How does a binder grip a surface that offers so little to hold? This site, on a SnoaL-like domain-containing protein from Actinomycetes, was a largely helical patch of alanines and other nonpolar residues, with charged side chains around it. A binder had to cover the nonpolar part closely while giving the polar groups either a partner or room for water. Ours was a nanobody. All structures and effects came from computation, and none from experiment.

Here was the target: MTTPLGQVQAFYTAARSADAVGLAKLLHPGFEAHTAPGMPCGAGGAFHGPDEALGRIWGAVYQEFETVPYPETWQETSDGTFVVTGHYRGTARSTGRAYEAEFVHLWRVADDKLSWLHQYTDTTRWNEALTPIERV

And here was the starting nanobody: QLQLVESGGGLVQAGGSMRLSCAASGTIRYYVVGWHRQAPGKQRELVAKIFFGGTKYDDSVKGRFTISRDNTKNTVYLQMNSLKVEDTAVYYCAASSSLKYSGLYWGQGTQVTVSS

Predicted starting complex, target first:
């Protein structure tokens, strides 16, 4: 039997392996995502449906970054929202710069699928990684 | 095993247009799909990728080539406009279940020849 928390956990398993098919199968047809507006790669804002989210958030980010979200804490609110905190760790492909960006992911689950995401993250870390280090 | 078959290549004059098709043996809705090309004596290079609602293009083809997908037909297209002699190559379709675009399934290729 799948559980709402189990579905949220499965997102991070699929993300760790960059499993596009696995990610797609976890998303509700009505999936809604809100990501930090300052995200690079066009990955900030509101996204409607699994195809838009997979392409414009995770697909776009993977083109420019080799990165993995590492979940660290797990909470559930009284209204059924899952709060996951952690860090993205990786490198920007264009610069080779390593980075670490704190995140908070708010998830909701409907019909055993992830139905809603709100992402907060330290977008300064993301954007700094894409900026070449100036030589002295 | 996902199998990919390219079609639509041939001879075209410079400035002309051509559409390539990549038909898959099964559902490709969740796959990352790309077109690659290999000119004589050169390495195979990525031309365009499509992944759900997102695309990426090599700079040499931006504004001229368009990748698209029809999930009901399990087919990915490459619309090539304003063709140049430098676009002459064997074009290959490839697909991956990974966002890293690794572990590729390849088609057999289709020849595109652009004459001046």
């Amino acid at each position: 039997m799948t559980t709402p928390l189990g579905q949220v956990q499965a997102f991070y398993t699929a993300a760790r392996s960059a499993d596009a098919v696995g990610l797609a199968k976890l998303l509700h047809p009505g999936f809604e995502a809100h990501t930090a507006p300052g995200m690079p790669c066009g990955a900030g804002g509101a996204f409607h449906g699994p195809d838009e989210a997979l392409g414009r958030i995770w697909g776009a980010v993977y083109q420019e970054f080799e990165t993995v979200p590492y979940p660290e804490t797990w909470q559930e609110t009284s209204d059924g929202t899952f709060v996951v905190t952690g860090h993205y760790r990786g490198t920007a492909r264009s610069t080779g710069r390593a980075y670490e960006a704190e995140f908070v992911h708010l998830w909701r689950v409907a019909d055993d699928k992830l139905s809603w995401l709100h992402q907060y993250t330290d977008t300064t870390r993301w954007n700094e990684a894409l900026t070449p280090i100036e030589r002295v | 095993q996902l199998q990919l078959v390219e079609s639509g290549g041939g001879l075209v004059q410079a400035g002309g247009s051509m559409r390539l098709s990549c038909a898959a043996s099964g559902t490709i809705r969740y796959y990352v799909v790309g077109w690659h090309r290999q000119a004589p004596g050169k390495q195979r290079e990525l031309v365009a990728k499509i992944f759900f609602g997102g695309t990426k293009y090599d700079d040499s083809v931006k504004g001229r080539f368009t990748i698209s997908r029809d999930n009901t037909k399990n087919t990915v297209y490459l619309q090539m406009n304003s063709l140049k002699v430098e676009d002459t190559a064997v074009y290959y379709c490839a697909a991956s279940s990974s966002l890293k675009y690794s572990g590729l399934y390849w088609g057999q290729g289709t020849q595109v020849t652009v004459s001046s």

I number residues sequentially along each chain, without an antibody numbering scheme. In the starting model, all three binding loops reached the target. From CDR1, R29 formed a salt bridge with target D51, and Y30 lay against target V21 and A24. From CDR2, F51 and F52 covered helical surface, while K56 paired with target E64. From CDR3, S97 and L99 made backbone hydrogen bonds to the target's backbone, and K100 paired with target E66. Each step made a substitution in the best design so far, which I call the template, and was judged against it.

The first step was S98Y, in CDR3, where the serine only grazed target S17, A18 and A20. The variant ranked far worse. It could not be placed on the target with confidence, so there were no new contacts to read. With the backbone on either side bonded to the target, a phenol ring may have had nowhere to go.

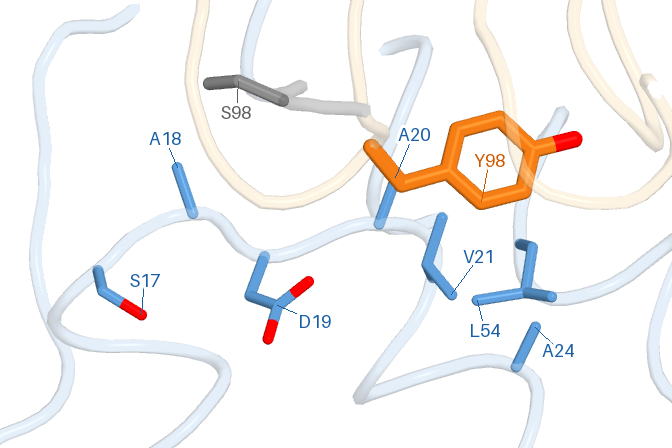
S98Y is laid onto the template's pose, with the old side chain in gray, the new one in orange and target residues, including S17, A18 and A20, in blue. In every panel, a dashed line is a polar contact in that particular model; the text goes by what most predictions agree on, which may be fewer bonds.

S98W replaced the same lightly touching serine with tryptophan. Computed binding went down sharply, and again no reliable pose emerged. The likely lesson was that a residue making little contact need not have free space beside it.

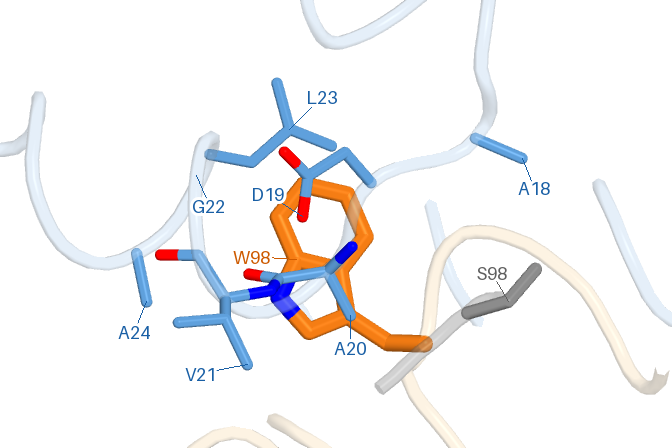
S98W is laid onto the template's pose beside the target stretch from A18 to A24.

Next door came L99S. The binder's leucine rested against target A18, A20 and Y62, and its backbone was hydrogen-bonded to that of A18. The predicted effect was strongly negative, and the binding arrangement became uncertain. Serine could in principle have made the same backbone bond, which pointed to the lost nonpolar side chain as the cause.

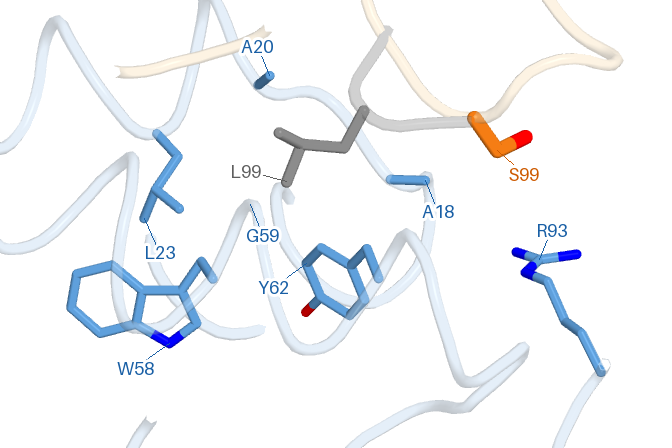
L99S is shown among target residues including A18, A20, W58 and Y62.

L99V exchanged that leucine, with its contacts to target A18, A20 and Y62, for a shorter hydrocarbon. This ranked worse. Valine kept the backbone bond and touched the same residues, so the contacts alone did not explain the drop. My inference is that it filled the space less well, supplying only part of the nonpolar bulk that serine had lacked.

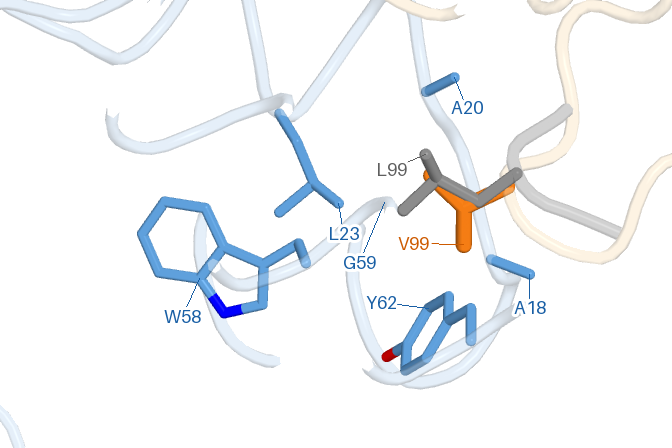
L99V is shown with target A18, A20, W58 and Y62 nearby.

In CDR1, Y30L replaced the tyrosine that lay over target V21 and A24. Computed binding went down. The variant had no dependable pose to inspect, but the result suggested that being hydrophobic was not sufficient here, even opposite a valine and an alanine.

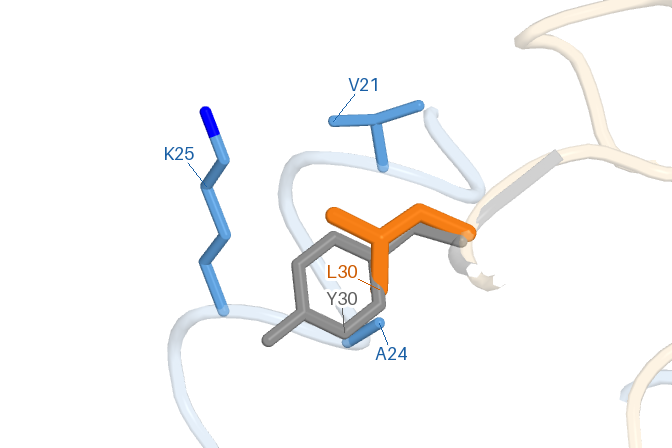
Y30L appears beside target V21, A24 and K25.

Y30N put a small amide in place of the same ring on target V21 and A24. The ranking was essentially unchanged, and the template stayed as it was. Asparagine still touched both residues. Elsewhere, binder F51 gained target A20 and L54 and left Q63, binder F52 left A20, and binder K100 settled against target E66. Those shifts may have offset the loss of the ring, though they did not reveal why asparagine was tolerated when leucine was not.

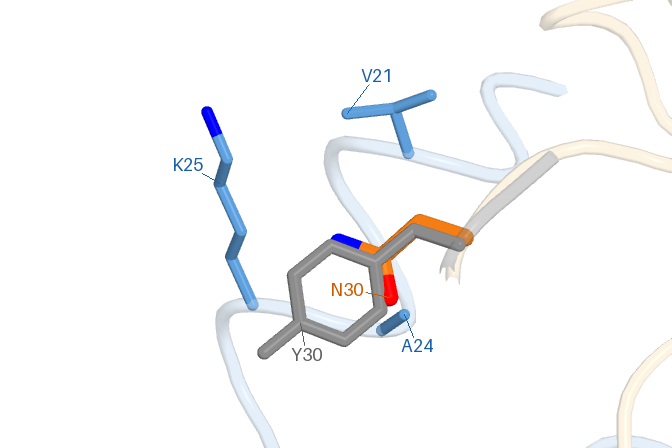
Y30N appears beside target V21, A24 and K25.

With S98G, the binder gave up the side chain that brushed target S17, A18 and A20. The predicted effect was large and negative, with no trustworthy pose. Crowding therefore could not be the whole story at this position. Glycine allows a backbone many more conformations, so serine may have been small enough to fit while still helping the loop hold its shape.

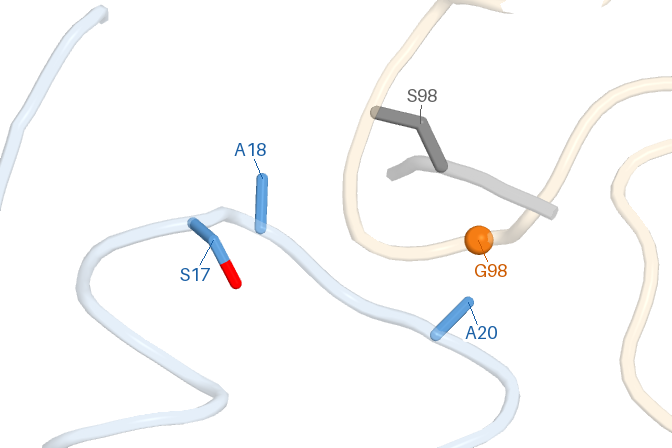
S98G is laid onto the template's pose near target S17, A18 and A20.

Then came K100R, in CDR3. The lysine leaned on target A18 and formed a salt bridge with E66. This variant ranked far better and became the template. Arginine kept both interactions, lay against E66 as well, and donated a hydrogen bond to the backbone of target S17. Its flat guanidinium group carries the same charge as lysine but spreads its donors more widely, which probably let it serve a carboxylate and a backbone carbonyl together. Farther away, binder Y30 reached target K25, and binder F51 and F52 shifted as they had with Y30N. Since that shift had earlier come without a net gain, the arginine's own contacts were the likelier explanation.

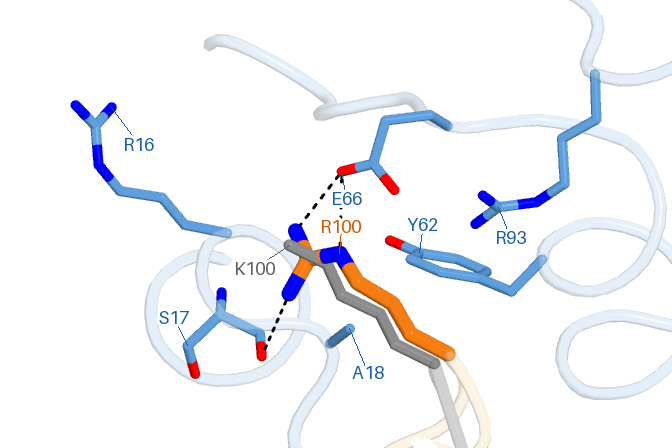
K100R is shown with target residues including R16, S17, A18, Y62 and E66.

On the template now carrying R100, K56T replaced a CDR2 lysine that touched target Q63 and paired with E64. Computed binding stayed about level, and the substitution was not kept. Threonine preserved the Q63 contact but lost the salt bridge. An ion pair can be worth little when water solvates both partners well, and that may have been the case here.

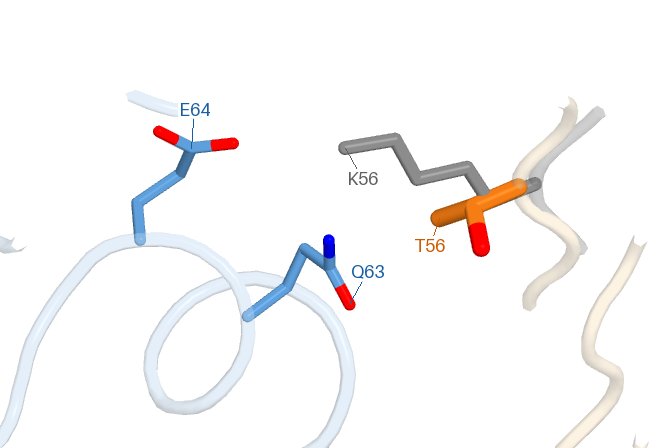
K56T is shown opposite target Q63 and E64.

G53H added a side chain to a CDR2 glycine whose backbone was hydrogen-bonded to target D51. The predicted effect was roughly neutral, so the template kept its glycine. Histidine lay against target R56, and the backbone bonding to D51 disappeared. Binder Y30 traded target K25 for L54, binder F52 traded target A24 for G55, and binder K56 lost its salt bridge. Gains and losses apparently cancelled.

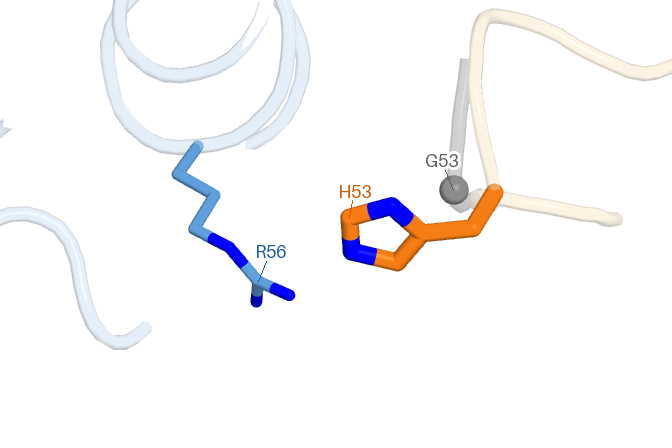
G53H is shown beside target R56, with the earlier binder laid onto the new pose.

S98D introduced a carboxylate where the template's serine just skimmed target A18 and A20. It ranked worse. Aspartate made only glancing contact with target S17, A18 and A20, and binder Y31 came away from target V21. The charge probably paid a price for shedding water without finding a partner. Taken with the aromatics and glycine, this suggested a position with narrow tolerance, best suited to a small, neutral side chain.

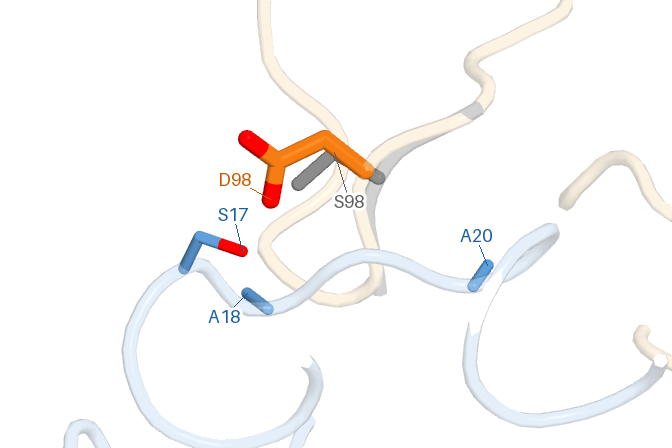
S98D is shown near target S17, A18 and A20.

Back in CDR2, F52V shortened a phenylalanine that contacted target A24, D51 and L54. Computed binding went up, and V52 joined R100 in the template. Valine held on to D51 and L54 but no longer reached A24. Meanwhile binder Y30 left target K25, settled against D51 and L54, and formed a hydrogen bond with D51. The salt bridge from binder K56 was lost, as was the packing of binder L99 against target A18. Plausibly, the smaller side chain made room for the tyrosine from the neighbouring loop, and that fit outweighed the losses.

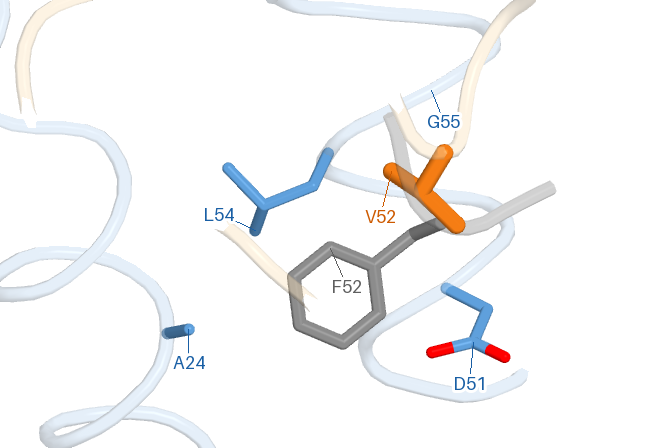
F52V is shown with target A24, D51, L54 and G55.

F51V made the same exchange one residue earlier, where the binder's ring covered target A20, L54 and G59. Here the predicted effect was strongly negative. Valine made no lasting contact with the target, presumably because it was too short. Alanine and glycine project very little from a helix, so the binder has to supply the reach.

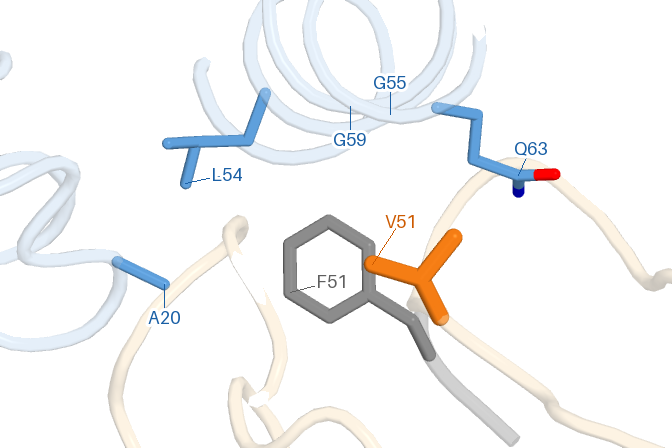
F51V is shown with target residues including A20, L54, G55 and G59.

Y30Q replaced a tyrosine that by now touched target V21, A24, D51 and L54 and was hydrogen-bonded to D51. The variant ranked far worse. Glutamine retained only V21 and A24. Binder F51 also lost target A20 and L54, and binder S98 lost a hydrogen bond to the backbone of target A18. Why had an amide been acceptable before? Asparagine and glutamine differ in length, but the template had also changed, and the tyrosine probably now had more work to do.

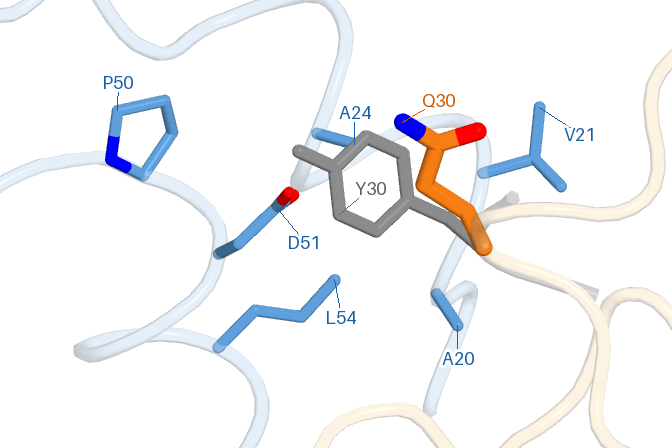
Y30Q is shown among target residues including V21, A24, D51 and L54.

Y30R placed a positive charge at that position, where tyrosine spanned target V21, A24 and L54 and bonded to the acidic D51. Computed binding went down steeply. No convincing pose was found, so there was no evidence of a new salt bridge. A long, flexible cation was presumably a poor replacement for a rigid ring tipped with a hydroxyl.

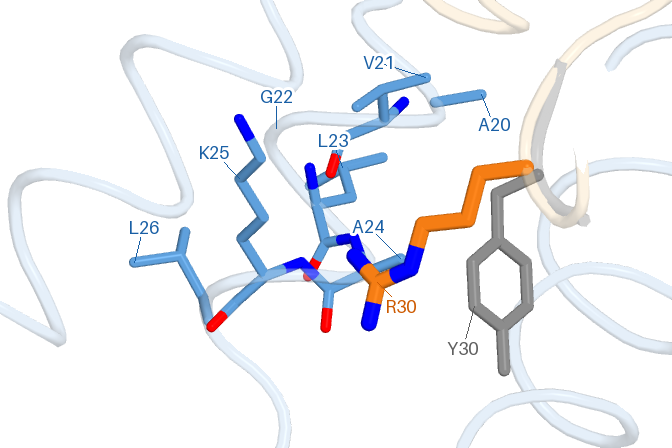
Y30R is laid onto the template's pose along the target stretch from A20 to L26.

The best design of the series thus carried K100R and F52V. It ranked far better than the start, and its interface was predicted with confidence.

Its sequence was: QLQLVESGGGLVQAGGSMRLSCAASGTIRYYVVGWHRQAPGKQRELVAKIFVGGTKYDDSVKGRFTISRDNTKNTVYLQMNSLKVEDTAVYYCAASSSLRYSGLYWGQGTQVTVSS

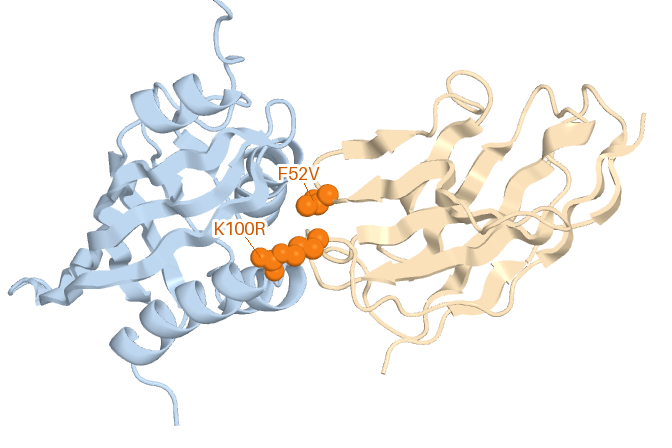
The whole final complex is shown with the target in pale blue, the binder in pale orange and the side chains changed by F52V and K100R as orange spheres.

So what did this target want from a binder? In CDR3, the predictions favored arginine at position 100, which in the final model paired with target E66 and hydrogen-bonded to Y62 and to the backbone of R16 and S17. They favored leucine at binder position 99, against target A20, W58 and Y62, and serine at 98, within a stretch held to the target by backbone hydrogen bonds. In CDR2, they favored a large nonpolar ring at 51 to reach target A20, L54 and G59, with a compact nonpolar residue at 52. Alongside that valine, they favored tyrosine at binder position 30, covering target V21, A24 and L54 and bonding to D51. Binder R29 also paired with D51, though no step tested its worth.

The salt bridge from binder K56 appeared dispensable, and histidine at 53 brought no net benefit. What the predictions argued against in the binder was bulk, negative charge or glycine at 98, shorter side chains at 51 and 99, and leucine, glutamine or arginine in place of Y30.